Scientist: The target is the sporulation inhibitor of replication protein SirA, from Bacillaceae.

Target sequence: MRSYQIYSIEKEVAEYYYGRERMFYDLFFQYLYVSGNLKEIIRKQIKYITKPLPILSIHHLMNQSLAKKNELIWDGRKYHMKGNTHENGVEFQLEEQKLLIQAWGNYDSESIFLEALRKFDGRLLAIDIENERFGWIKPIKERKFV

Starting minibinder: SPSSDRRGYSVLEFQLGPLGLSPEEFMDYVRERRRLNVKSAREAVEYFFSSPEGFRDFLKAFRELAESKGIPEEEIREAEEFHRRFWEVLQ

Colleague: All structures and binding effects here are computational predictions, not experimental measurements.

Scientist: What does Glu46Asp do in the binder's third helix?

Colleague: Predicted binding is reduced, so the starting design stays. Glu46 lies against the target's Leu38 and hydrogen bonds to its backbone. Aspartate bonds to the target's Asn37 instead, probably because it is too short to keep the old contacts.

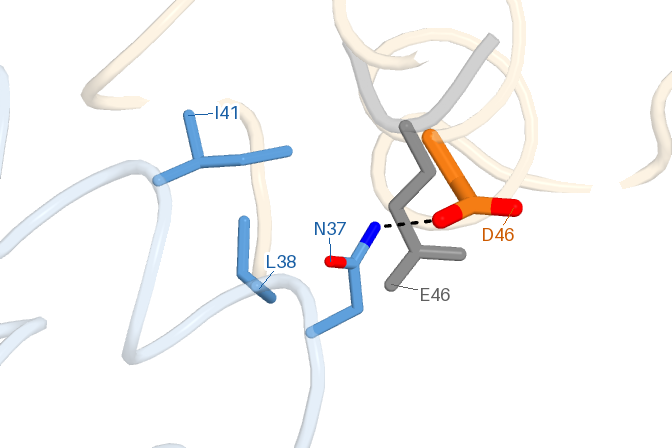
Glu46Asp near the target's Asn37, Leu38 and Ile41, with the old side chain gray, the new one orange and target residues blue. In every panel, a dashed line is a polar contact in that particular model; a bond that most other predictions lack is treated as absent in the text.

Scientist: And Tyr9Phe, in the first helix?

Colleague: Predicted binding is essentially unchanged, and Tyr9 stays. Either ring only grazes the target's Gln30, so the hydroxyl seems to matter little.

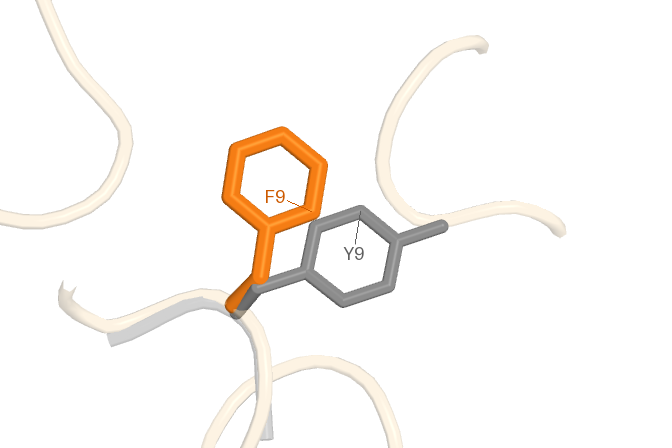
Tyr9Phe, with no target residue close enough to be drawn.

Scientist: What about Phe14Lys, further along that helix?

Colleague: The modelled interaction gets much weaker, and the mutation is dropped. Phe14 nestles among the target's Tyr17, Met23, Phe24, Leu27, Gln45 and Ile49. The lysine variant cannot be placed reliably, but burying a charge in that largely hydrophobic pocket is likely to be costly.

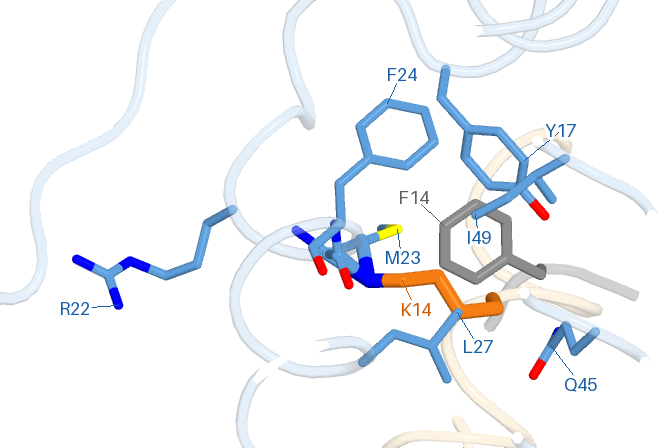
Phe14Lys with the target's Tyr17, Met23, Phe24, Leu27, Gln45 and Ile49.

Scientist: How does Phe82Arg fare, in the fifth helix?

Colleague: It improves predicted binding, making this the best design so far. Phe82 rests on the target's Tyr48 and makes a backbone hydrogen bond to it, whereas arginine hardly reaches it. Elsewhere, the binder's Glu46 meets the target's Asn37, Leu90 meets Ile41, and Val89 gains a backbone hydrogen bond to Lys44. The benefit may come from that resettling, since arginine's own contacts don't explain it.

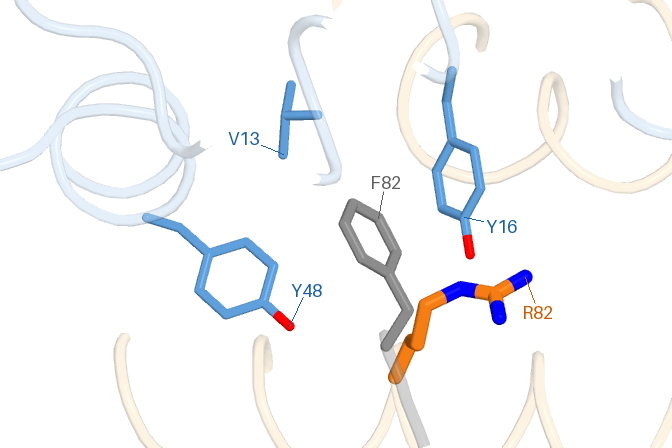
Phe82Arg near the target's Val13, Tyr16 and Tyr48.

Scientist: With Arg82 in place, what does Ser10Leu do in the first helix?

Colleague: It makes no real difference to predicted binding and isn't kept. Serine touches the target's Leu27 and hydrogen bonds to Gln30; leucine leans on Asp26 and Gln30. The binder's Arg7 gains contacts while Gly8 and Phe14 lose backbone hydrogen bonds, so gains and losses may cancel.

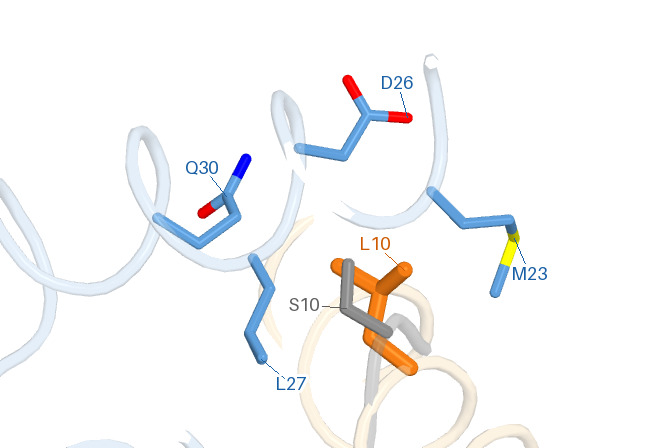
Ser10Leu beside the target's Asp26, Leu27 and Gln30.

Scientist: Suppose Arg7Gln, Phe14Tyr and Gly17Arg come together in that helix?

Colleague: The modelled interaction weakens, so none is adopted. Gln7 still touches the target's Val34, and Tyr14 keeps the pocket contacts, though it brings a hydroxyl into greasy surroundings. Arg17, unlike glycine, presses against the target's Tyr17 and Arg20, bringing positive charges together. Either burial or repulsion could hurt, but the effects can't be separated.

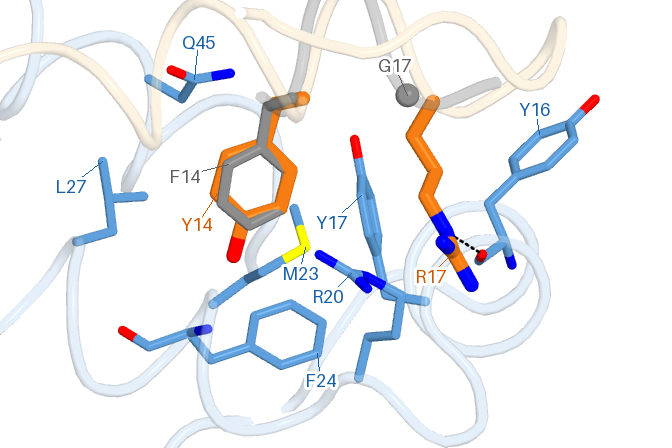
Phe14Tyr and Gly17Arg with the target's Tyr17, Arg20, Met23, Phe24 and Leu27.

Scientist: Does Glu75Ala, in the fifth helix, change anything?

Colleague: Predicted binding holds about level, and Glu75 remains. Neither side chain makes lasting contact with the target, which fits the lack of effect.

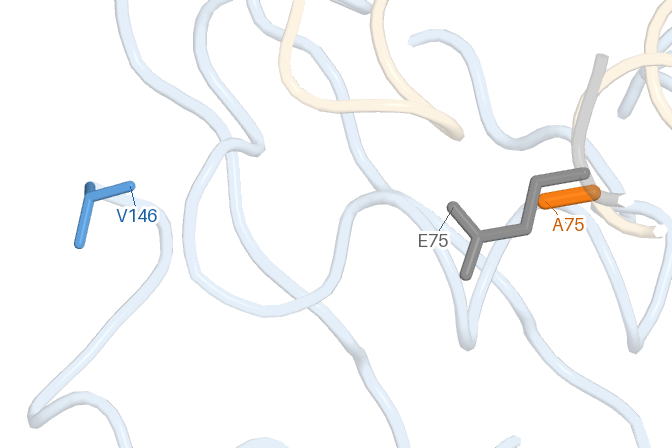
Glu75Ala with the target's Val146.

Scientist: What about Pro2Met in the first helix, with Arg42Leu and Ser50Arg in the third?

Colleague: Predicted binding falls sharply, and the set is discarded. Met2 keeps proline's contact with the target's Phe29 and adds Gln30. Leu42 and Arg50 still touch the target's Leu38 and Asn37, respectively, but the hydrogen bonds to Ser35's backbone and to Asn37 vanish. The binder's Glu46 also leaves Leu38, and Phe49 leaves Ile41. The third helix seems to loosen despite a new salt bridge from Arg82 to the target's Glu12, though no single mutation can be blamed.

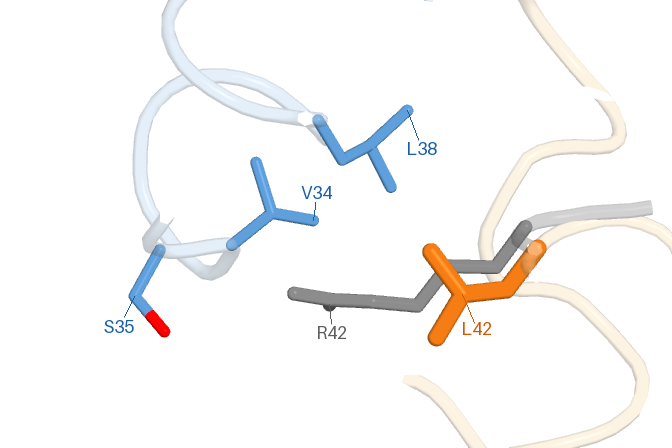
Arg42Leu near the target's Val34, Ser35 and Leu38.

Scientist: And Phe86Trp, in the fifth helix?

Colleague: The modelled interaction gets stronger, and this becomes the best design so far. Phenylalanine lies against the target's Lys44, Gln45 and Tyr48; tryptophan keeps those and reaches Ile41, while the binder's Val89 picks up Lys47. The larger ring probably covers this surface better, outweighing hydrogen bonds lost by the binder's Ser10 and Arg42.

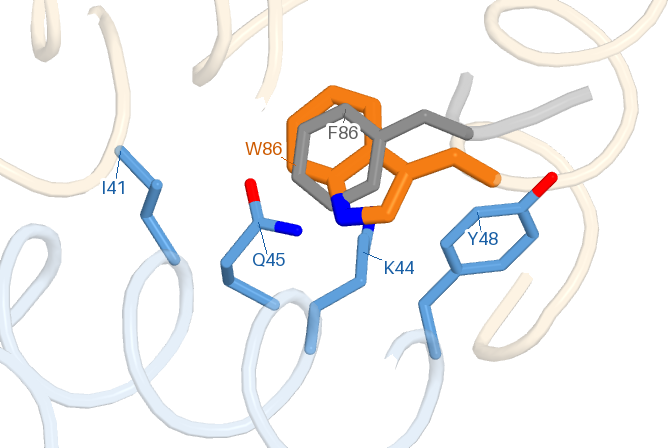
Phe86Trp with the target's Ile41, Lys44, Gln45 and Tyr48.

Scientist: Next, Val11Asn in the first helix, with Leu90Tyr and Gln91Glu in the tail?

Colleague: Predicted binding is greatly reduced, so they are left behind. Beforehand, Val11 sits on the target's Ile41, Leu90 sits on Lys44, and Gln91 just brushes Lys44. Afterwards there is no dependable arrangement to inspect. Polar asparagine may suit Ile41 poorly, but the tail mutations could also contribute.

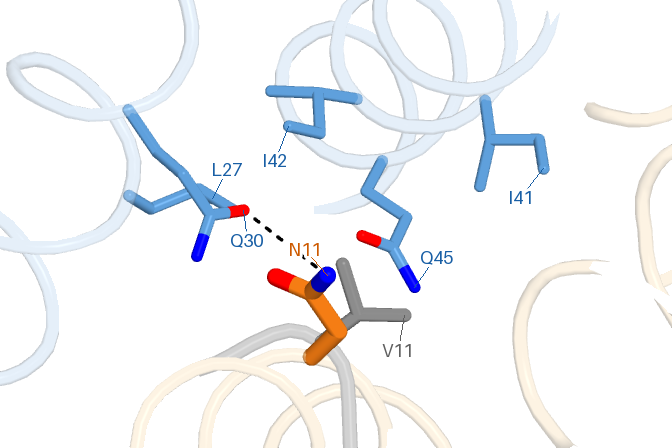
Val11Asn near the target's Leu27, Ile41, Ile42 and Gln45.

Scientist: What happens with Phe49Tyr, in the third helix?

Colleague: The modelled interaction becomes far weaker, and Phe49 stays. Both rings touch the target's Ile41, and the binder's Arg42 even regains its bond to the target's Ser35, so the contacts don't account for the drop. Perhaps the hydroxyl is buried without a partner.

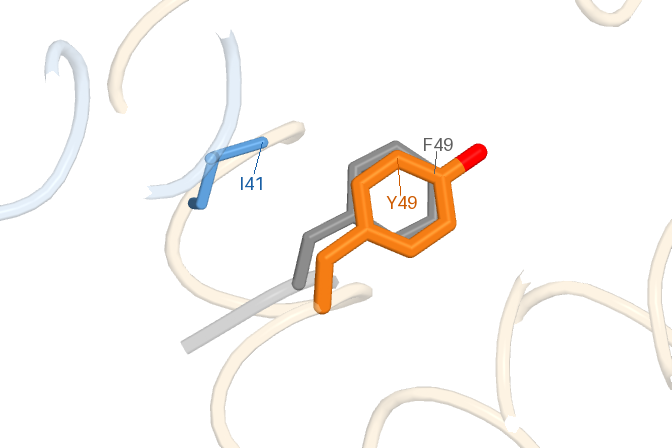
Phe49Tyr beside the target's Ile41.

Scientist: How about Gly8Tyr, Val11Leu and Glu75Lys together?

Colleague: They cause a large loss in predicted binding and aren't retained. Tyr8 trades glycine's backbone hydrogen bond to the target's Gln30 for contact with Leu38, Leu11 shifts from the target's Ile41 to Gln45, and position 75 still has no stable contact. The binder's Arg7 and Ser10 lose the target's Val34 and Leu27, although Glu13 gains a salt bridge to Arg20. Added bulk may displace the first helix, but no mutation is isolated.

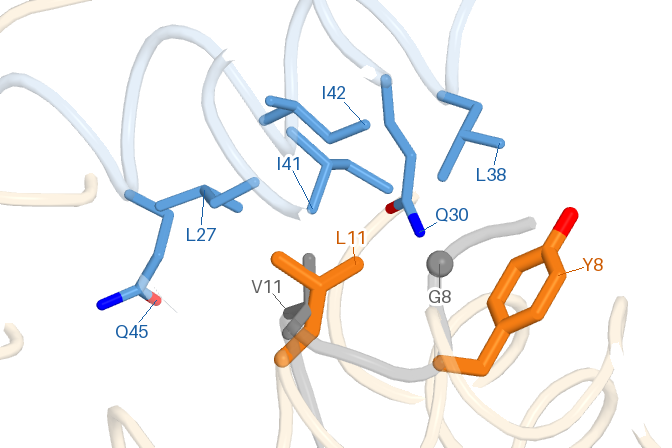
Val11Leu and Gly8Tyr with the target's Gln30, Leu38, Ile41 and Gln45.

Scientist: And Arg7Phe, Phe49Met and Arg85Val, spread over three helices?

Colleague: Predicted binding drops steeply, so the best design so far stands. Arg7 normally touches the target's Val34, Phe49 touches Ile41, and Arg85 skims Tyr48. The variant's position on the target is too uncertain to identify a cause.

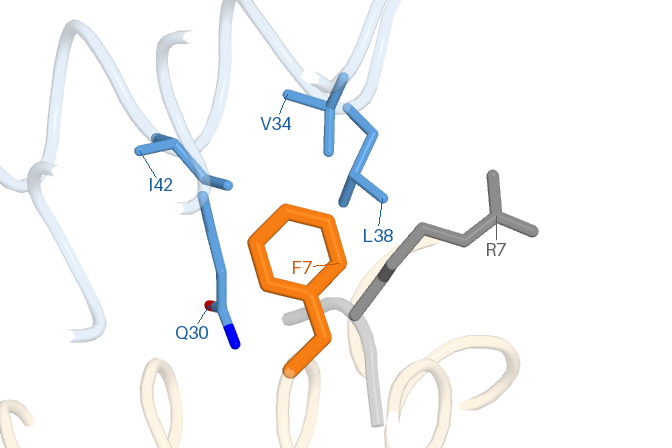
Arg7Phe near the target's Gln30, Val34 and Leu38.

Scientist: What does Pro18Trp do in the first helix?

Colleague: The modelled interaction stays about as strong, and proline is retained. Tryptophan extends proline's contact with the target's Tyr16 to Val13 and Tyr17, adding a backbone hydrogen bond to Tyr16. But the binder's Glu13 approaches the target's Asp26, and that repulsion might offset the gain.

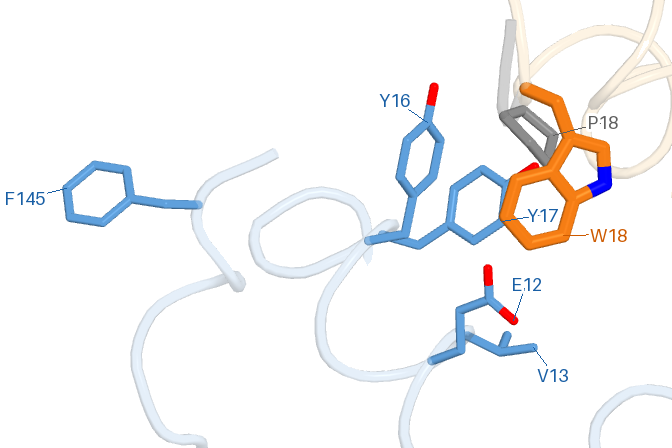
Pro18Trp with the target's Val13, Tyr16 and Tyr17.

Scientist: Back in the third helix, what about Glu46Arg?

Colleague: Predicted binding is reduced, and Glu46 stays. Glutamate now only grazes the target's Leu38 and Ile41, and arginine holds no lasting contact, so contacts explain little. Since aspartate also fares worse, both length and charge may matter.

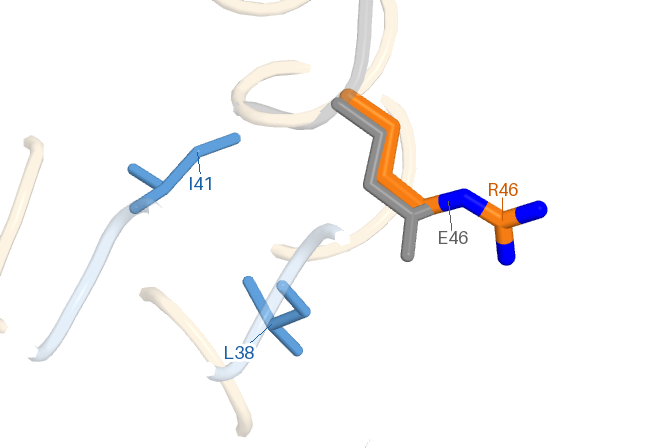
Glu46Arg near the target's Leu38 and Ile41.

Scientist: What if the first helix carries Arg7Asn, Ser10Leu and Phe14Trp?

Colleague: Predicted binding is improved, and all are carried forward. Asn7 gives up the target's Val34 to touch Leu38 and hydrogen bond to Gln30. Leu10 keeps Leu27 and adds Asp26 and Gln30. Trp14 occupies the same pocket, perhaps more fully, though without the backbone bond to Tyr17. The binder's Trp86 and Arg42 also gain hydrogen bonds to the target's Gln45 and Ser35. Ser10Leu alone is neutral in an earlier design, and the credit here belongs to the combination.

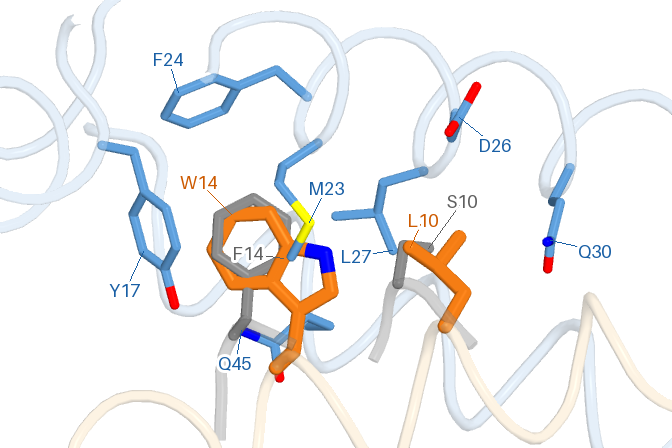
Phe14Trp and Ser10Leu with the target's Tyr17, Met23, Phe24, Asp26, Leu27 and Gln30.

Scientist: And reversing the earlier mutation with Trp86Phe?

Colleague: That weakens the modelled interaction, so tryptophan stays. Phenylalanine still touches the target's Gln45 and Tyr48, but loses Ile41, Lys44 and the hydrogen bond to Gln45. This supports a role for tryptophan's larger ring and its NH donor.

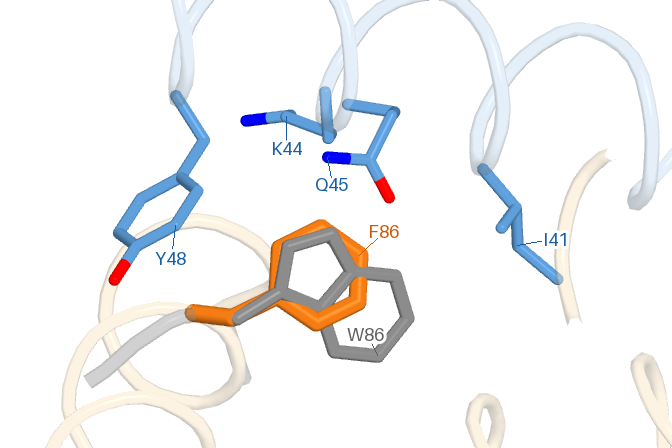
Trp86Phe with the target's Ile41, Lys44, Gln45 and Tyr48.

Scientist: Which design is best overall?

Colleague: The one with Arg7Asn, Ser10Leu, Phe14Trp, Phe82Arg and Phe86Trp. Its predicted binding is far better than the starting design's, and its interface is modelled with confidence.

Final sequence: SPSSDRNGYLVLEWQLGPLGLSPEEFMDYVRERRRLNVKSAREAVEYFFSSPEGFRDFLKAFRELAESKGIPEEEIREAEERHRRWWEVLQ

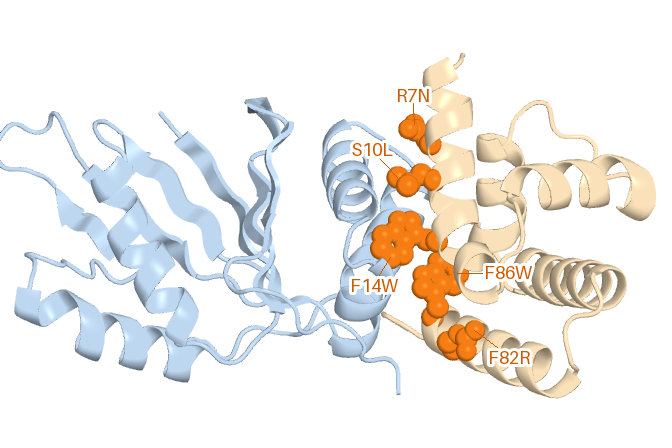
The final complex, with the target pale blue, the binder pale orange and side chains that differ from the start as orange spheres.

Scientist: So what does this target want from a binder?

Colleague: The predictions favor large aromatic residues at binder positions 14 and 86. The first fills the pocket around the target's Tyr17, Met23, Phe24 and Leu27. The second, preferably tryptophan, spans Ile41, Lys44, Gln45 and Tyr48. The binder's Val11, Val45 and Phe49 give the target's Ile41 hydrophobic cover, and Val89 and Leu90 lie along Lys44 and Lys47.

Around these, the favored design hydrogen bonds through Asn7, Gln15 and Arg42 to the target's Gln30, Gln45 and Ser35. It also has glutamate at 46 and prefers arginine to phenylalanine at 82.

The predictions argue against lysine at 14, tyrosine at 49, and aspartate or arginine at 46. Less certainly, since those mutations come in groups, they discourage bulk at 8, replacing Val11, and positive charge beside the target's Arg20.